Target, the TnpV protein from Eubacteriales: MGNPEENRNRTGKGTGEIPDLKLTARTDRFIGKYGRMREIYLREHEPVFYSRLVLDEKIYPYLIETEQKVQERMDHILPELMEEAGIQEGGKYSNSTDWIERMEKLRRAAEKQAVRELVYC

Starting antibody Fv: VH: QVQLQQSGPRLVRPSQTLSLTCAISGDSVSTRGNAWSWIRQSPSRGLEWLGRTIYLTRWWNDYAVSVKSRITVNPDTSRNQFTLQLNSVTPEDTALYYCARSRDYFNEDYFDYWGQGTLVTVSS VL: QSALTQPASVSGSPGQSITISCTGTSSDVGGLNDVSWYQQHPDKAPKVLLYDVSKRPSGVSSRFSGSKSGNTASLTISGLQAEDQADYHCSSEARMLELVFGGGTKLTVL

Structure prediction before any mutation:
């Protein structure tokens, strides 16, 4: 679901970035799943924009920001979906197998919506 | 009981647009969390999911990469149906086309209702 | 070059158990936690047998069971019957937003 704590520790430098930010392999960890998905998408579908980000030495801050935005967006979508599904009643079945499976489906739906909006755009 | 009834032409010429319609009874195309897909089947490629439309907080479309540049799937809430448009067809688009429902928003995420199938031939 | 690979055909005798495999061959296919299986008789639309690897919708015989290990999901049909002669298809999500099918397996009951 979220991994925001790890994300903020490694760059340590405001919003962005050191010119030539060529961090070690730990930079891949801060980019995260959705940042990596965004990079693949950009290389395939927006190669000019991708190349500009690379040449301007802004690709890593961009991908890190994408990961953060997706995580934040999921956090906003999920409660909305839960309310529509009636799960916020906090019923006596809140830890049943059915409830757990429904929550997993809602988390997945929130993830898909955030990816549509922020990664595959 | 949910039923999906397909209609549309069975013969399309190369370079034209293939258009199919799937009429829904027993459910609404706008039911939140239900996805409405087009799937085709050919001897050489088997079953092939093409794309879907789904209403959650708003309408969304997802398309297979192989056809994404040519496909549109549109809901029609007033007629309670959804459509496939596939542009610039070639003989490789010859297939048996199905529409199908899935319940992506719920615990049972599989294609539970299918249309009867429409064999579309793309030939000059 | 399907992202999911199935054997082209399998066969068995009435009363036996058979297994049909579905293997992810592309990194675009995730961990196969969402694999579904469909049965298709000639001239009919597919009918779901299993979803989420091993769950059976209401009305599907308990003779059909599913599992996965590594990159391979399996459909097992126990107590094979003549009416099980059909094509069998697996499906899974790829790259989160796409659905892919395996190439299909023709089951012959001898």
């Amino acid at each position: 679901m979220g991994n925001p704590e790890e994300n903020r520790n490694r760059t340590g430098k405001g919003t962005g970035e050191i010119p030539d930010l060529k961090l070690t392999a730990r930079t891949d960890r801060f980019i995260g799943k959705y940042g990596r998905m965004r990079e693949i998408y950009l290389r395939e579908h927006e190669p000019v924009f991708y190349s500009r980000l690379v040449l301007d030495e802004k690709i890593y801050p961009y991908l890190i920001e994408t990961e953060q935005k997706v995580q934040e967006r999921m956090d906003h979508i999920l409660p909305e979906l839960m309310e529509e599904a009636g799960i916020q009643e906090g019923g006596k079945y809140s830890n049943s197998t059915d409830w757990i499976e429904r929550m997993e489906k809602l988390r997945r739906a929130a993830e898909k919506q955030a990816v549509r909006e922020l990664v595959y755009c | 009981q949910v039923q999906l009834q397909q209609s549309g032409p069975r013969l399309v010429r190369p370079s034209q647009t293939l258009s199919l319609t799937c009429a829904i009874s027993g459910d609404s195309v706008s039911t939140r969390g239900n996805a409405w897909s087009w799937i085709r089947q050919s001897p050489s490629r088997g079953l092939e999911w093409l794309g879907r439309t789904i209403y959650l907080t708003r309408w969304w479309n997802d398309y297979a990469v192989s056809v994404k540049s040519r496909i549109t799937v549109n809901p029609d809430t007033s007629r309670n149906q959804f459509t496939l448009q596939l542009n610039s067809v070639t003989p490789e688009d010859t297939a048996l086309y199905y529409c199908a429902r899935s319940r992506d928003y719920f615990n049972e995420d599989y294609f539970d209702y299918w249309g009867q199938g429409t064999l579309v031939t793309v030939s000059s | 070059q399907s992202a999911l690979t199935q054997p082209a055909s399998v066969s068995g005798s009435p009363g036996q158990s058979i297994t049909i495999s579905c293997t992810g061959t592309s990194s675009d296919v995730g961990g196969l936690n969402d694999v579904s299986w469909y049965q298709q008789h000639p001239d009919k639309a597919p009918k779901v047998l299993l979803y989420d690897v091993s769950k059976r919708p209401s009305g599907v015989s308990s003779r059909f069971s599913g599992s996965k290990s590594g990159n391979t999901a399996s459909l097992t049909i126990s107590g094979l019957q003549a009416e099980d002669q059909a094509d069998y298809h697996c499906s899974s999500e790829a790259r989160m937003l796409e659905l892919v099918f395996g190439g299909g397996t023709k089951l012959t009951v001898l």

The site is mostly helical. The target's acidic E80 and E84 accompany nonpolar L81 and A85, while K105, R108, K112 and R116 form a basic stretch. Numbering is sequential along each chain, and residues not assigned to an antibody chain are the target's. No experiments stand behind these structures or outcomes; all are computed predictions.

## Heavy-chain Y105R / light-chain G31N

Problem: Heavy-chain Y105 (CDR-H3) rests against L81 and hydrogen-bonds to its backbone. Light-chain G31 (CDR-L1) makes no lasting contact. Does this variant become less sticky?

Solution: No, it is predicted to be stickier, and becomes the baseline. The arginine stays against L81 and adds salt bridges to E80 and E84, while the asparagine remains unengaged. Charge pairing probably helps, though neither substitution is tested alone.

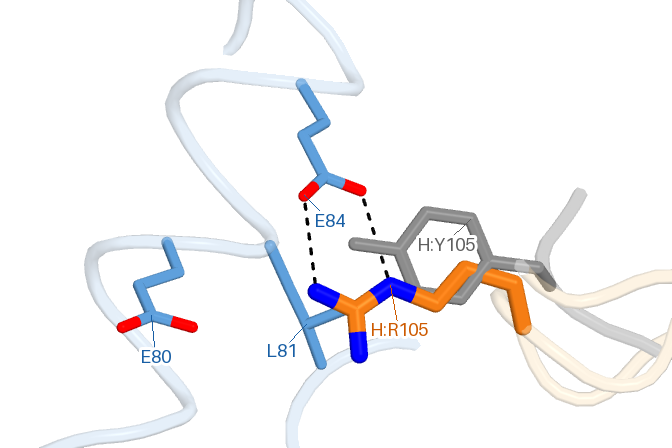
Heavy-chain Y105R beside E80, L81 and E84, with the old side chain gray, the new orange and target residues blue. These views use one predicted model apiece and draw its polar contacts as dashes; only those that persist from model to model count as bonds in the text.

## Heavy-chain W60R / light-chain D52T

Problem: Heavy-chain W60 (CDR-H2) lies against R116 and E117, and light-chain D52 (CDR-L2) salt-bridges K105. Does this variant lose affinity?

Solution: Yes, predicted affinity falls sharply. The arginine hydrogen-bonds to the R116 and Y120 backbones but brings like charge near R116, and the threonine loses K105. Either change could contribute.

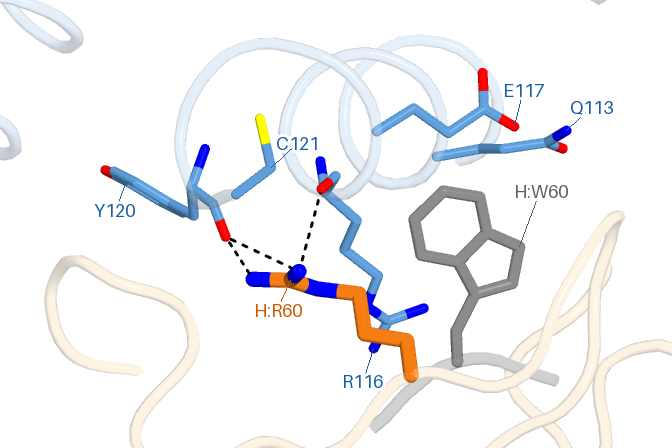
Heavy-chain W60R beside R116, E117 and Y120.

## Heavy-chain L56Y/R105G

Problem: Heavy-chain L56 (CDR-H2) touches Q113, and heavy-chain R105 engages E80, L81 and E84. Would swapping the baseline for this variant improve our hit?

Solution: No, it is a predicted setback. Tyrosine keeps Q113, but glycine only grazes K105, L106 and A109. Losing the arginine's bridges and packing is the likelier cause.

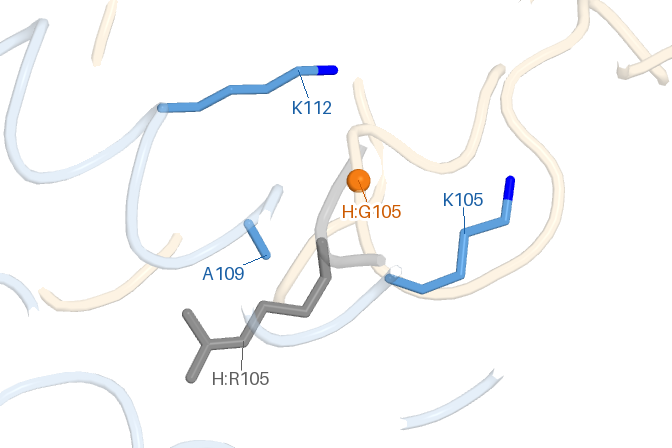
Heavy-chain R105G with target K105, A109 and K112.

## Heavy-chain F106E

Problem: Heavy-chain F106 (CDR-H3) nestles among the target's L81, E84, A85 and L106. Does glutamate make the binder less sticky?

Solution: Yes, it is modelled as less sticky. Glutamate bridges to R102 and touches K105 and L106, while heavy-chain R105 loses E80 and L81. A new salt bridge apparently cannot replace a ring on this largely nonpolar patch.

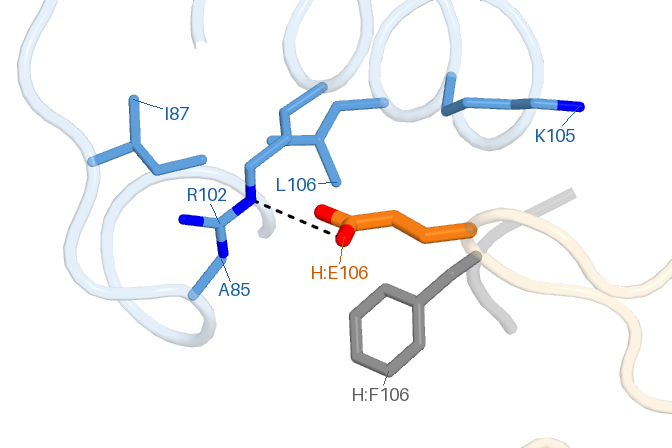
Heavy-chain F106E with target R102, K105 and L106.

## Heavy-chain L56I/T57N

Problem: In CDR-H2, heavy-chain L56 contacts Q113, and heavy-chain T57 just brushes R73 and E117. Does this variant lose affinity?

Solution: No, predicted affinity is preserved, and the baseline stays. Isoleucine keeps Q113 and asparagine hydrogen-bonds to E117, a bond perhaps worth little more than one to water.

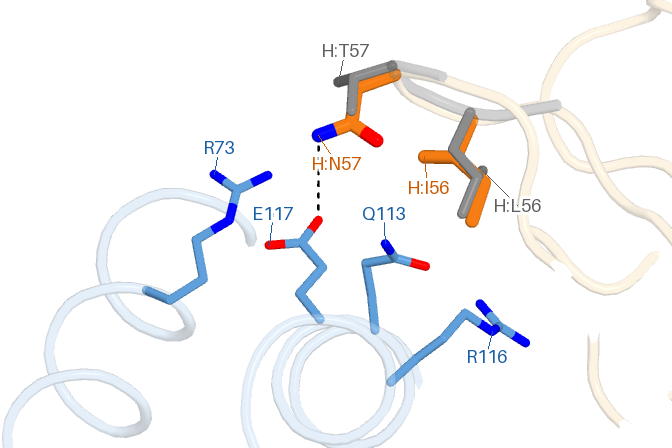
Heavy-chain L56I/T57N near R73, Q113 and E117.

## Heavy-chain W60R/N107D

Problem: Heavy-chain W60 contacts R116 and E117. Heavy-chain N107 (CDR-H3) touches R108 and A109, hydrogen-bonding to K112 and, through its backbone, K105. Would this variant improve our hit?

Solution: No, the predicted change is lateral. Arginine keeps the tryptophan's partners, and aspartate bridges to K105, R108 and K112. The cost of burying charge may cancel those bridges, or the substitutions may offset each other.

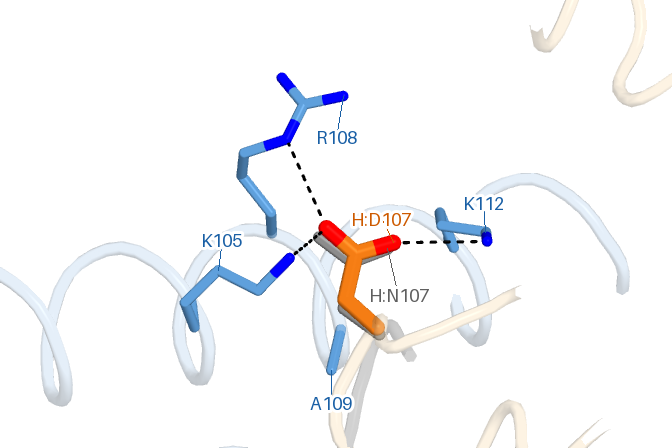
Heavy-chain N107D among K105, R108, A109 and K112.

## Heavy-chain W60F

Problem: Heavy-chain W60 lays its double ring against R116 and E117. With phenylalanine, does the binder become less sticky?

Solution: No, it is computed to be stickier, and becomes the baseline. Phenylalanine keeps both contacts, while heavy-chain L56 reaches R116 and heavy-chain T57 hydrogen-bonds to E117. The smaller ring may let CDR-H2 settle closer.

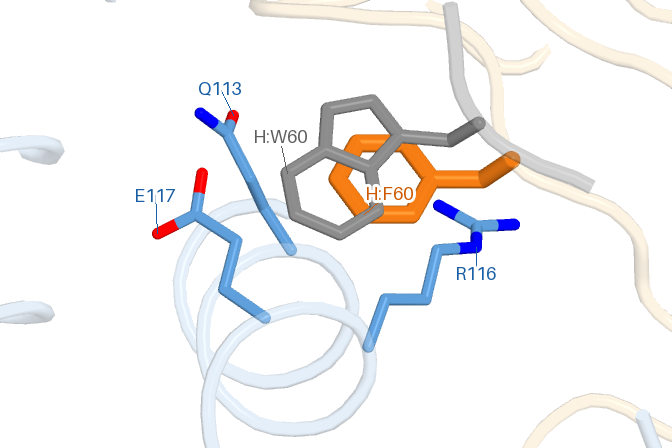
Heavy-chain W60F beside Q113, R116 and E117.

## Light-chain M96L

Problem: Light-chain M96 (CDR-L3) sits against M37, R108, E111 and V115. Does the leucine variant lose affinity?

Solution: No, affinity is expected to hold, leaving the baseline unchanged. Leucine trades M37 for K112 and keeps the rest, suggesting that either nonpolar side chain fits.

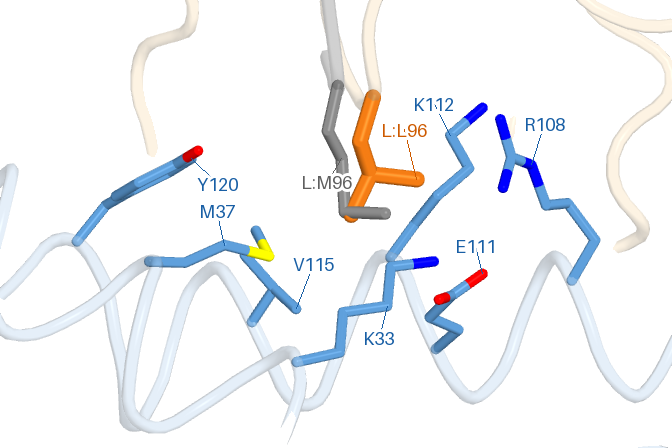
Light-chain M96L among M37, E111, K112 and V115.

## Light-chain R95Y

Problem: Light-chain R95 (CDR-L3) has no stable target partner in the baseline. Would swapping in tyrosine improve our hit?

Solution: No, it is a lateral move in the prediction. Tyrosine finds no partner either, which may be why little changes.

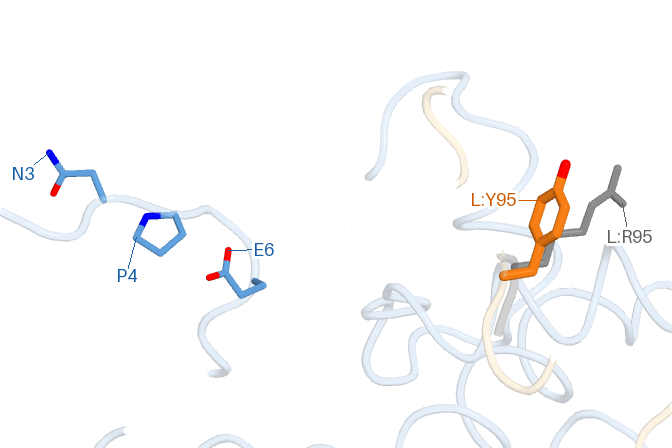
Light-chain R95Y with target N3, P4 and E6.

## Heavy-chain R105K / light-chain M96E

Problem: Heavy-chain R105 now bridges to E84, and light-chain M96 contacts M37, R108, E111 and V115. Is this variant less sticky?

Solution: No, it is predicted to be about equally sticky, and the baseline stays. Lysine preserves the bridge. Glutamate shifts to touch Y120 and hydrogen-bond to H45, near like-charged E44. Its gains and losses may balance.

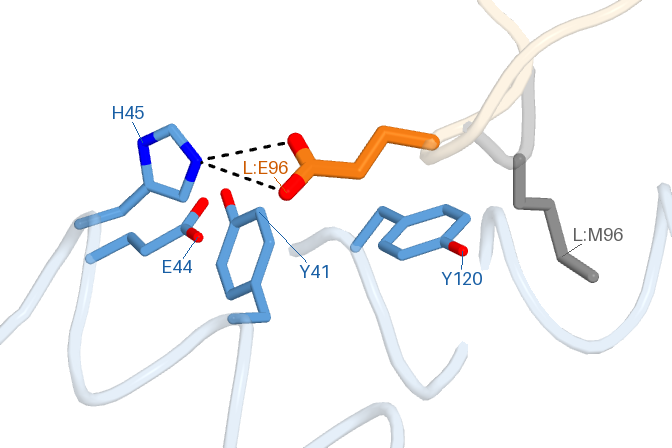
Light-chain M96E near E44, H45 and Y120.

## Heavy-chain D104E / light-chain R95T

Problem: Heavy-chain D104 (CDR-H3) bridges to K112 and R116, while light-chain R95 is unengaged. Does this variant lose affinity?

Solution: No, it gains predicted affinity and becomes the baseline. Glutamate bridges only to R116, and threonine makes no lasting contact. Heavy-chain R52 no longer sits near K112, possibly easing repulsion, but the contacts do not clearly explain the gain or assign it to either substitution.

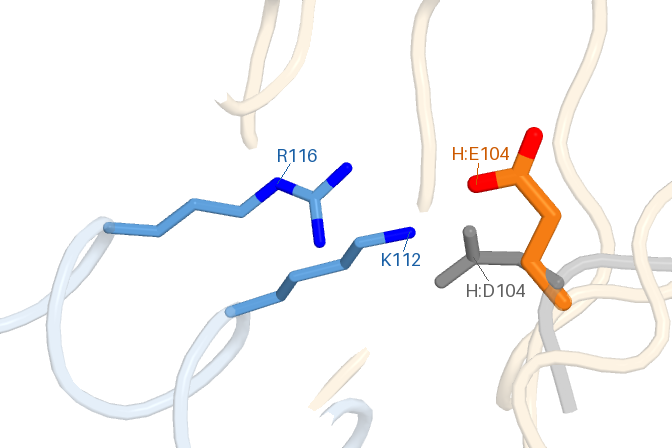
Heavy-chain D104E beside K112 and R116.

## Heavy-chain L56V / light-chain D52E

Problem: Heavy-chain L56 touches Q113, and light-chain D52 pairs with K105. Would adopting this variant improve our hit?

Solution: No, it is a large predicted setback. Both new residues keep those partners, so their own contacts do not explain it. Elsewhere, heavy-chain R32 loses E80 and heavy-chain N107 loses its backbone bond to K105, suggesting that altered side-chain lengths disturb the fit.

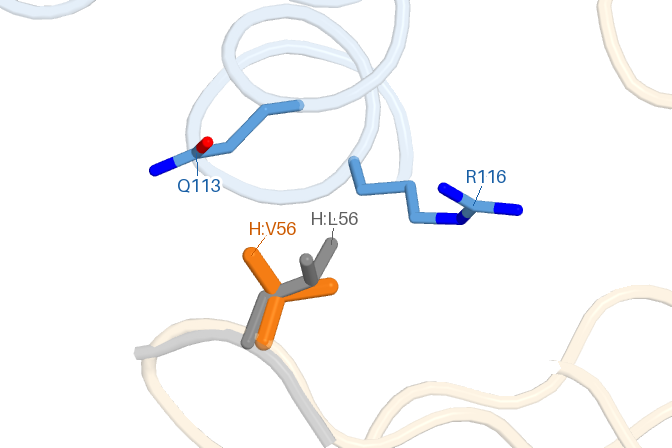
Heavy-chain L56V beside Q113 and R116.

## Heavy-chain F60W/N107D

Problem: Heavy-chain F60 contacts R116 and E117. Heavy-chain N107 lies against K105, R108 and A109, hydrogen-bonding to K105 and K112. Does this variant become less sticky?

Solution: Yes, it is modelled as far less sticky. Tryptophan keeps both contacts but reverses an earlier gain, and aspartate now only skims K105. Both may contribute, and the aspartate's earlier bridges seem to depend on the surrounding sequence.

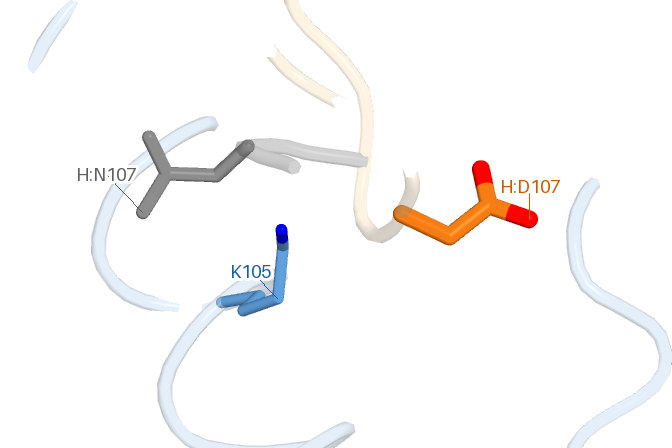
Heavy-chain N107D with target K105.

## Heavy-chain R32K

Problem: Heavy-chain R32 (CDR-H1) bridges to E80 and E84. Does the lysine variant lose affinity?

Solution: No, computed affinity is about the same, so the baseline stands. Lysine retains only E84, suggesting that one bridge suffices here.

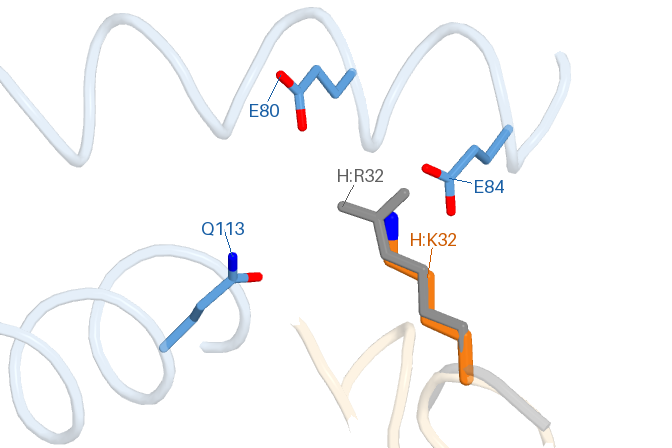
Heavy-chain R32K near E80 and E84.

## Heavy-chain R105L / light-chain D52E

Problem: Heavy-chain R105 touches L81, bridges to E84 and hydrogen-bonds to Q113. Light-chain D52 pairs with K105. Would this variant improve our hit?

Solution: No, a major setback is predicted. Leucine scarcely reaches L81 and A109, and heavy-chain F106 loses L81 and L106. Glutamate keeps K105, which now lies near like-charged light-chain K55. Losing the arginine probably hurts, but light-chain D52E has now appeared in two steep declines.

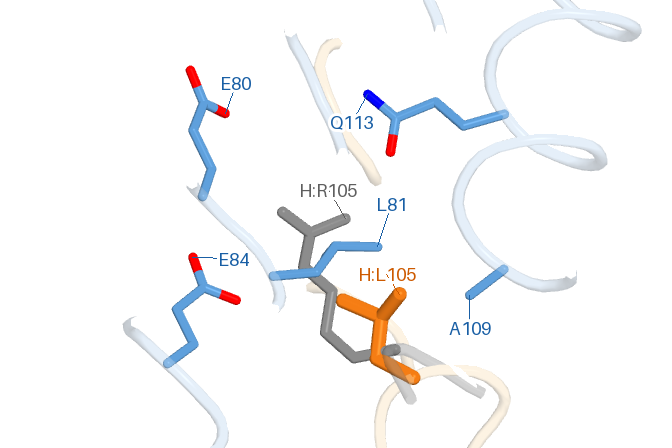
Heavy-chain R105L with L81, E84, A109 and Q113.

## Heavy-chain R52L / light-chain L97N

Problem: Heavy-chain R52 (CDR-H2) sits near like-charged R116, and light-chain L97 (CDR-L3) rests against K112, R116 and Y120. Is this variant less sticky?

Solution: Yes, it is predicted to be much less sticky. The new leucine hardly meets R116, asparagine retains only K112, and heavy-chain F106 loses L81, E84 and A85. Lost nonpolar packing plausibly outweighs any relief of repulsion, though either substitution could be responsible.

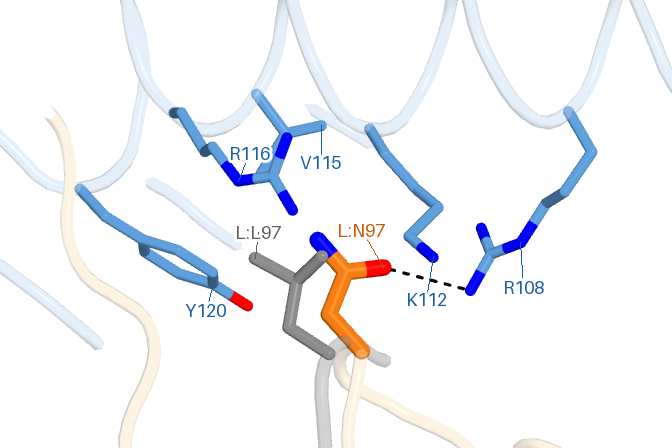
Light-chain L97N with K112, R116 and Y120.

## What this target wants

The best design carries heavy-chain W60F/D104E/Y105R and light-chain G31N/R95T. It is predicted to bind far better than the start, with a confidently modelled interface.

Its sequence: VH: QVQLQQSGPRLVRPSQTLSLTCAISGDSVSTRGNAWSWIRQSPSRGLEWLGRTIYLTRWFNDYAVSVKSRITVNPDTSRNQFTLQLNSVTPEDTALYYCARSRERFNEDYFDYWGQGTLVTVSS VL: QSALTQPASVSGSPGQSITISCTGTSSDVGNLNDVSWYQQHPDKAPKVLLYDVSKRPSGVSSRFSGSKSGNTASLTISGLQAEDQADYHCSSEATMLELVFGGGTKLTVL

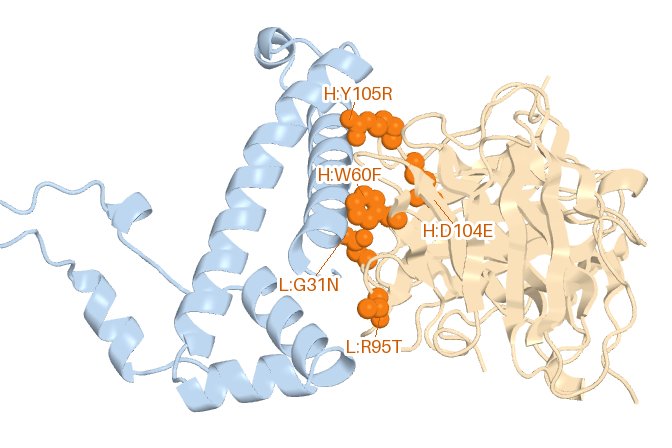
The final complex, with the target pale blue, the binder pale orange and side chains that differ from the start as orange spheres.

The predictions favor positive charge facing E80 and E84, from arginine or lysine at heavy-chain positions 32 and 105. Alongside, they prefer phenylalanine to glutamate at heavy-chain 106, covering the target's L81, A85 and L106.

Along the basic stretch, the favored design combines acids (heavy-chain D62, E104 and D109, light-chain D52 and E93) with hydrogen bonds from heavy-chain N107. It also packs heavy-chain F60 and light-chain L97 against R116, whose long side chain offers nonpolar surface as well as charge. Phenylalanine over tryptophan at heavy-chain 60 is the only gain isolated to one substitution. Light-chain positions 95 and 96 tolerate variety.

The predictions argue against removing the charge at heavy-chain 105, replacing light-chain D52 even with glutamate, or making light-chain 97 polar, although each warning rests on paired substitutions. Extra salt bridges alone do not guarantee better predicted binding, so charge matching should preserve the packing around it.